# Tuning a nanobody against a yeast ADF-H domain

The target is an ADF-H (actin-depolymerizing factor homology) domain protein from a budding yeast of the Saccharomycetales. Its site combines a helical face, the neighbouring strands and the N-terminal loop. The binder is a nanobody of 113 residues.

Target sequence: MSNALYSFSEETLQKLRKFRFGSARSDDVQALIYQIDKTTYEIKLDESAESPITSIEELVEELPDNSPRYVVLSYPITLKDGRKSSPLVLVYWLPPTSTQSLRMLYAAALELIREKAGVSKLIEIDDEEDFEDIEEKVL

Starting nanobody: DVQLVESGGGLVQPGGSLRLSCAASESISNFFLMAWYRQGPGEQRELVAVIFSSGSTIYADSVKGRFTISRDNAKNMVYLLMSNLRPEDTAVYYCNRLINGPWGQGTQVTVSS

Numbering runs sequentially along each chain and follows no antibody scheme. Every structure and outcome here comes from comparing computed models, and none is measured. Mutations are always in the nanobody, and each design is compared with the parent sequence, meaning the best one so far.

## The CDR1 and CDR3 contacts

With L33->T/N100->R, predicted binding weakens sharply. In the parent, L33 of CDR1 rests against the target's L110 and E111, while N100 of CDR3 only grazes the N-terminal loop and L112. The mutant has no reliable docked position. Threonine may offer too little nonpolar surface, or arginine may be too long for its spot, but I can't separate the two.

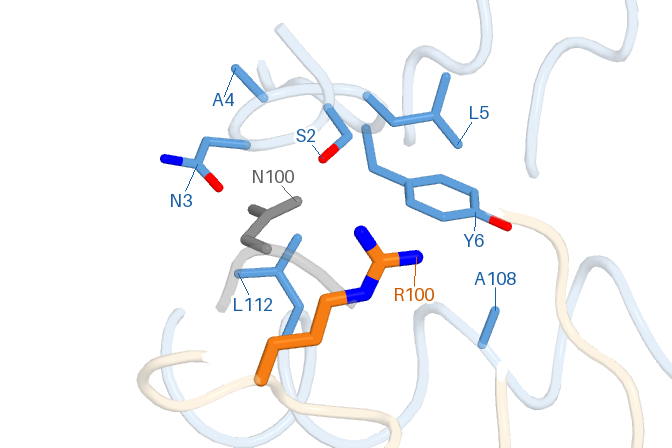
N100->R laid onto the parent's pose near target L5, Y6 and L112, with the old side chain gray, the new one orange and target residues blue. In every panel, a dashed line is a polar contact in that particular model; the text counts only contacts that most of the models share.

If I had to sum up the prediction for F32->W/I58->N in a word, it'd be worse, and by a long way. F32 lies against the target's L110 and L122 and makes a backbone hydrogen bond to E111, while I58 of CDR2 covers the target's M104. The mutant cannot be placed with confidence. Plausibly the indole is too bulky, or the polar amide is a poor partner for methionine.

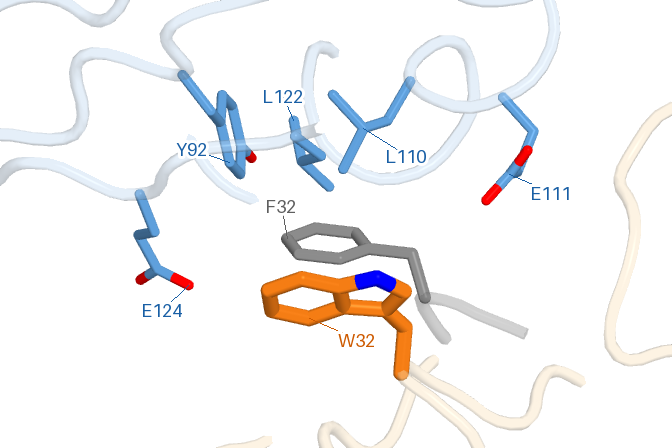
F32->W beside target L110, E111 and L122.

Should F32->I be adopted, the target is expected to be held about equally tightly. Isoleucine keeps the backbone bond to the target's E111 and the contact with L122, and trades L110 for packing against E111 and R114. An aromatic ring therefore seems dispensable in this background, provided a sizeable hydrophobic group replaces it. With nothing gained, the starting sequence remains the parent.

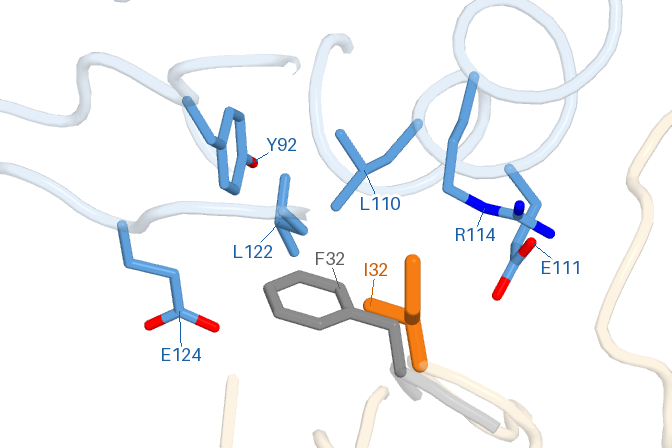
F32->I among target L110, E111, R114 and L122.

## CDR2 and the adjoining CDR1 patch

With I58->K/Y59->M, modelled binding falls steeply, and no convincing complex forms. The parent's I58 sits on the target's M104, and Y59 hydrogen-bonds through its backbone to the target's Q100. Methionine could in principle keep a backbone bond, so I suspect the lysine, which brings a positive charge to a nonpolar contact near the target's R103. Neither mutation is tested alone, though.

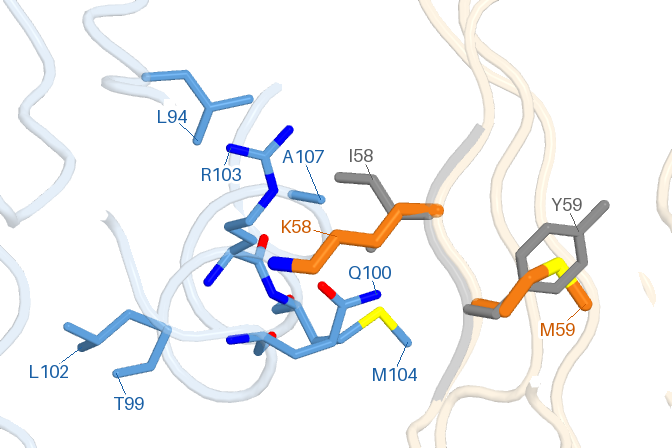
I58->K/Y59->M laid onto the parent's pose near target Q100, R103 and M104.

In a word, the prediction for F52->L is better. Leucine keeps the phenylalanine's contact with the target's Y92 and adds one with E124. Elsewhere, the nanobody's F32 picks up the target's L90 and K121, and its V50 reaches M104. Against that, framework D61 leaves the target's Q100, and R97 of CDR3 loses its salt bridge to E115. My reading is that the smaller side chain lets the nanobody settle differently against the strands. This design becomes the parent sequence.

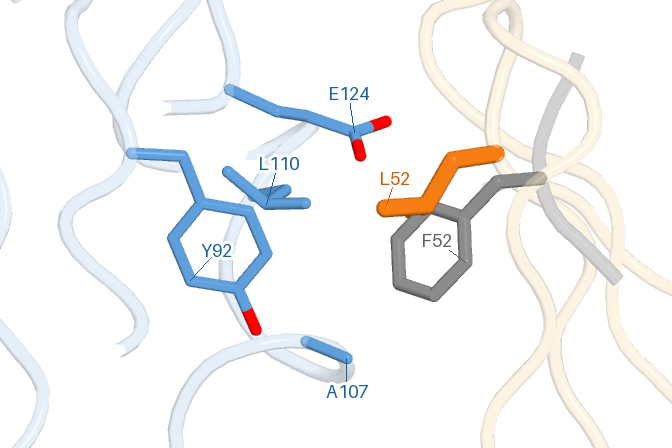
F52->L beside target Y92, L110 and E124.

Should F32->E/I58->Y be adopted, the target is predicted to be held far more weakly. F32 now fills a broad pocket lined by the target's L90, R114 and V119 through L122, and I58 lies across R103 and M104. The mutant has no dependable pose. Despite the basic residues nearby, a carboxylate would probably be costly to bury among those leucines, and tyrosine may crowd the helix.

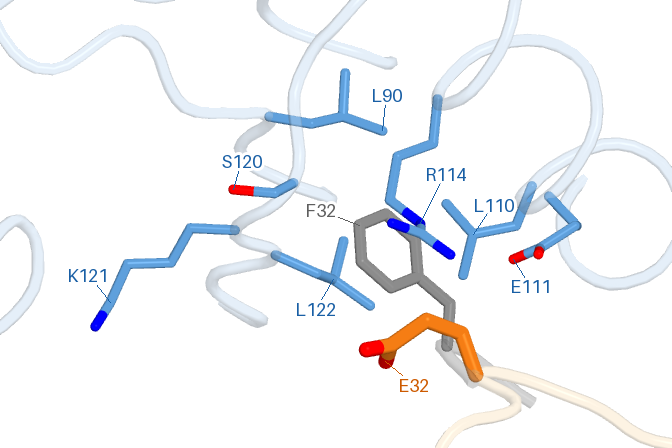
F32->E among target L90, L110, R114 and L122.

## CDR3 along the helical face

With R97->Q/I99->N, predicted binding weakens greatly. The parent's R97 forms a salt bridge with the target's E111, although it also sits near the like charge of R114. I99 packs against the target's Y6 and A108. Two neutral amides remove both the charge pair and the hydrophobic contact, and either loss could explain why the mutant finds no trustworthy placement.

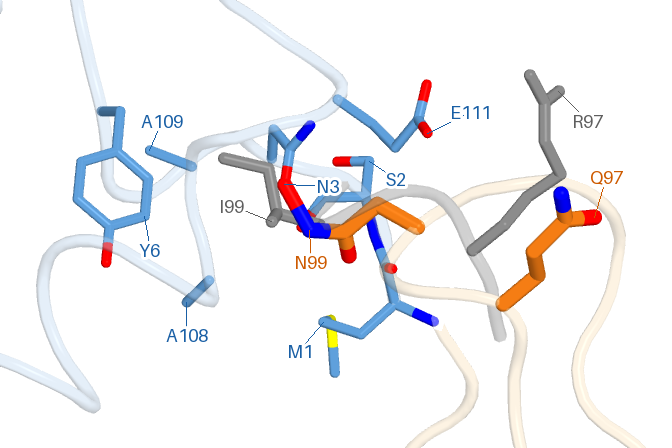
R97->Q/I99->N near target Y6, A108 and E111.

Summed up in a word, I58->L/I99->P is predicted to be better, and substantially so. Leucine covers the target's R103 and M104 just as isoleucine does. Proline keeps the target's Y6 and A108 and adds A109 and L112. The nanobody's F31, F32 and L33 all gain packing against the target's E111, while its V50 comes off M104.

Proline's compact ring plausibly suits a surface made of small alanines, and it may also stiffen CDR3. The new contacts point toward position 99, but leucine could share the credit. Both mutations pass into the parent sequence.

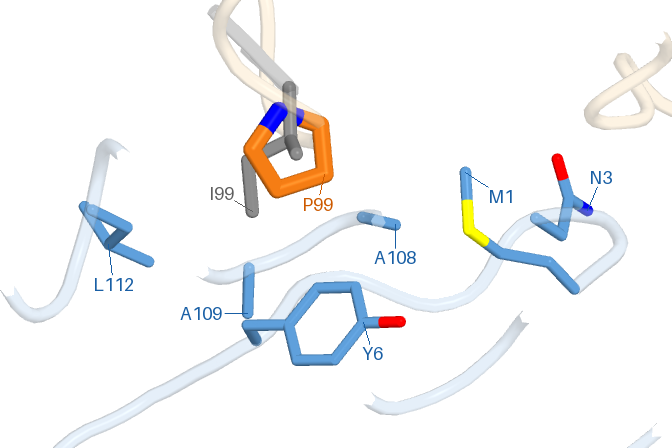
I99->P against target Y6, A108, A109 and L112.

## The nonpolar centre

Should F32->M/L52->K be adopted, the modelled hold on the target will be much weaker. The parent's F32 is enclosed by the target's helix and strands, and L52 leans on the target's Y92. No reliable pose emerges for the mutant. Methionine is hydrophobic but flexible and may fill the pocket less well, while lysine puts a charge where both phenylalanine and leucine are accommodated.

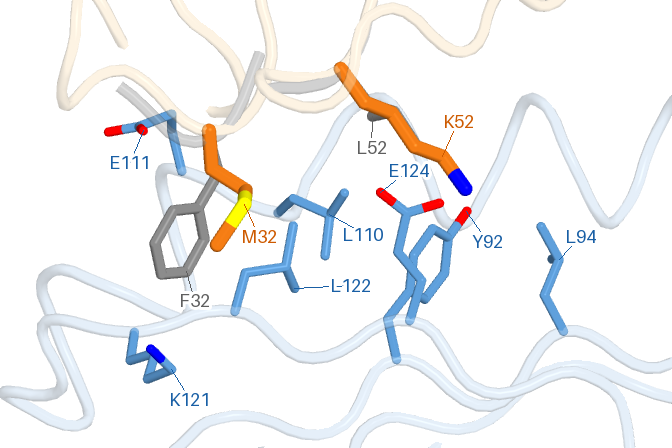
F32->M/L52->K laid onto the parent's pose near target Y92, L110, L122 and E124.

With L33->I/V50->Y, computed binding drops heavily. L33 packs on the target's L110 and E111, and V50 of CDR2 now faces the target's A107. A valine that reaches an alanine implies a narrow gap, which tyrosine could easily overfill. Isoleucine's branching near the backbone might also disturb the fit. Without a credible model of the mutant complex, both remain guesses.

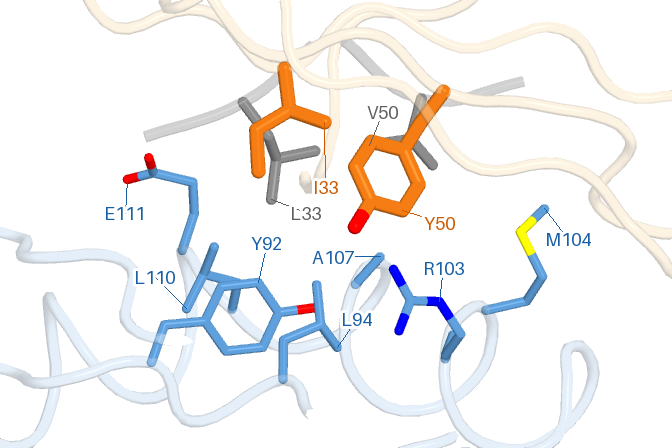
L33->I/V50->Y near target A107, L110 and E111.

My one word for the F32->Q/P99->L prediction is worse, by a wide margin, and the docking is again uncertain. Glutamine puts a polar group into the target's pocket around L90, L110 and L122. Leucine replaces the ring that fits against the target's Y6, A108, A109 and L112. Since isoleucine is tolerated at 99 in earlier parents, I lean toward the glutamine as the larger problem, though losing proline may cost something too.

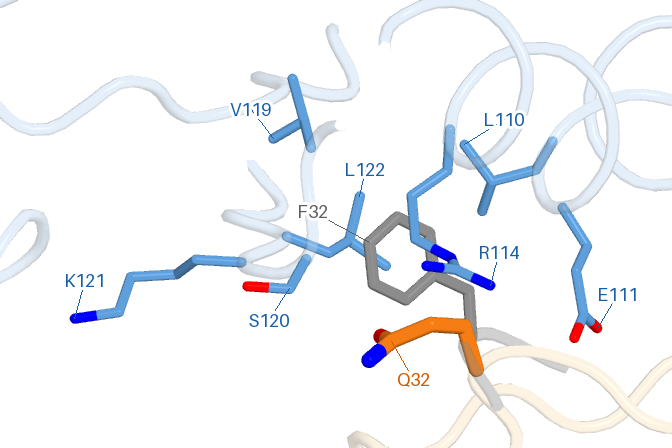
F32->Q among target L110, R114, V119 and L122.

## The CDR1 pocket and the rim

Should F31->Y/S53->Q be adopted, the target is expected to be held more tightly. F31 of CDR1 packs against the target's E111, whereas tyrosine only brushes E111 and R114. At position 53 of CDR2, serine and glutamine alike hardly reach the target's L122. The nanobody's F32 also loses its contact with the target's S120. These contacts don't explain the gain, and I can't assign it to either mutation. Both are carried into the parent sequence.

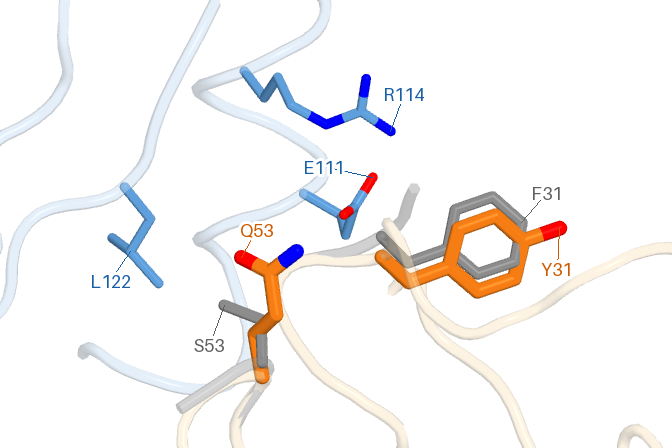
F31->Y/S53->Q near target E111, R114 and L122.

With F32->A/N100->S, predicted binding weakens markedly, and here the model shows what goes missing. Alanine keeps the backbone bond to the target's E111 and still touches L110 and E111, but loses L90, R114, V119, K121 and L122. N100, which in this parent packs on the target's L5 and Y6 and hydrogen-bonds to the Y6 backbone, gives way to a serine with no lasting contact. The nanobody's L33 also slips off the target's E111. Shortening both side chains appears to loosen two separate attachments at once.

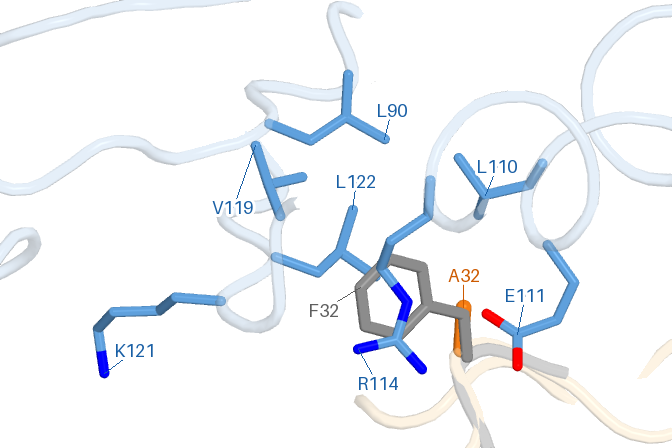
F32->A among target L90, L110, V119 and L122.

For N100->D, the prediction in a word is worse. Aspartate still reaches the target's N-terminal loop, but it packs on A4 and L5 instead of L5 and Y6, and its hydrogen bond moves from the backbone of Y6 to that of L5. The two side chains are nearly the same size, so I infer that the neutral amide matters, since it can donate a hydrogen bond as well as accept one. The parent keeps asparagine.

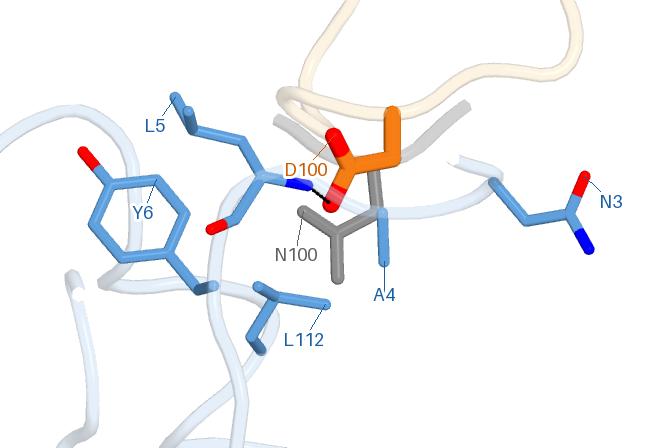
N100->D beside target A4, L5 and Y6.

## CDR2 between strand and helix

Should L52->T/S54->R be adopted, the predicted grip on the target will be far weaker. L52 now only skims the target's Y92, L110 and E124, while S54 hydrogen-bonds to E124. Arginine might seem a natural partner for that glutamate, yet the mutant has no well-defined pose. It may be too long for a gap that serine already spans, or threonine may leave the neighbouring surface poorly covered.

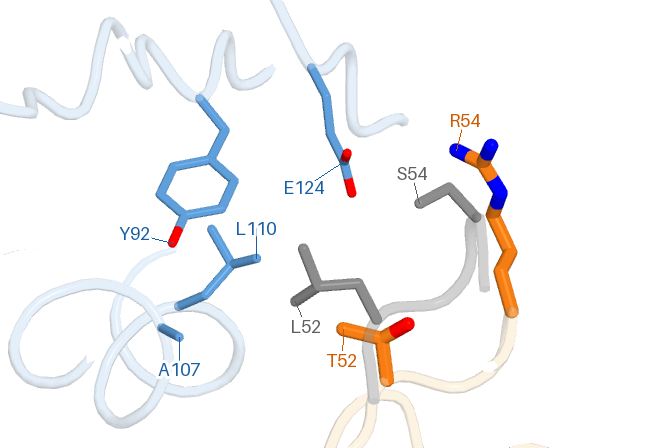
L52->T/S54->R near target Y92, L110 and E124.

With Y31->K/L58->W, modelled binding declines severely, and the complex cannot be placed reliably. Y31 makes only glancing contact with the target's E111 and R114, whereas L58 rests squarely on R103 and M104. Tryptophan could be too large for that spot, and lysine could be repelled by the target's R114. The parent sequence stands.

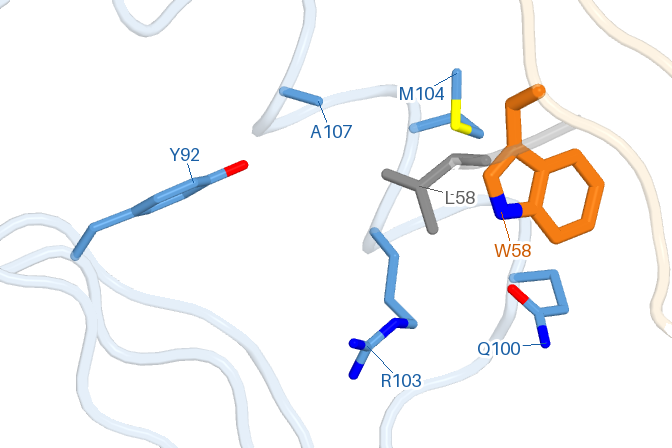
L58->W near target Q100, R103 and M104.

## The whole interface

The best design carries F31->Y/F52->L/S53->Q/I58->L/I99->P. It is predicted to bind far better than the starting nanobody, and its interface is modelled with confidence.

Final nanobody: DVQLVESGGGLVQPGGSLRLSCAASESISNYFLMAWYRQGPGEQRELVAVILQSGSTLYADSVKGRFTISRDNAKNMVYLLMSNLRPEDTAVYYCNRLPNGPWGQGTQVTVSS

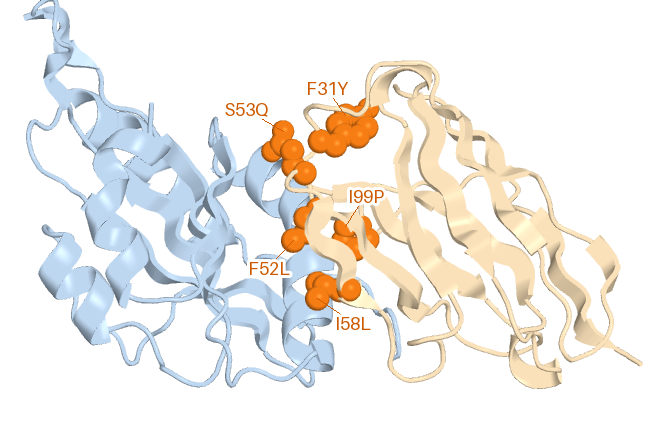
The final complex, with the target pale blue, the nanobody pale orange and the side chains that differ from the start as orange spheres.

## What this target wants

The predictions favor compact hydrophobic side chains along the target's helical face. The nanobody's L58 covers R103 and M104, framework L47 also meets M104, V50 faces A107, and L33 lies on L110 and E111. In CDR3, P99 fits against the target's Y6, A108, A109 and L112, with L98 beside it. The pocket between helix and strands takes a substantial nonpolar residue at nanobody position 32, where phenylalanine is retained and isoleucine does about as well in the starting background. At position 52, leucine is favored over phenylalanine.

Polar contacts complete the modelled interface. The nanobody's R97 pairs with the target's E111 and E115, S54 bonds to E124, and the backbones of F32 and Y59 bond to E111 and Q100. The target's N-terminal loop prefers asparagine to aspartate at nanobody position 100, and also forms hydrogen bonds with framework Q44 and R45. Y31 and Q53 are favored as a pair, for no clear structural reason.

The predictions argue against charged or polar groups at nanobody positions 32, 52, 58 and 99, against large aromatics at 50 and 58, and against either alanine or tryptophan at 32. Those warnings all come from double mutants, so they are firmer for the combinations than for any single residue.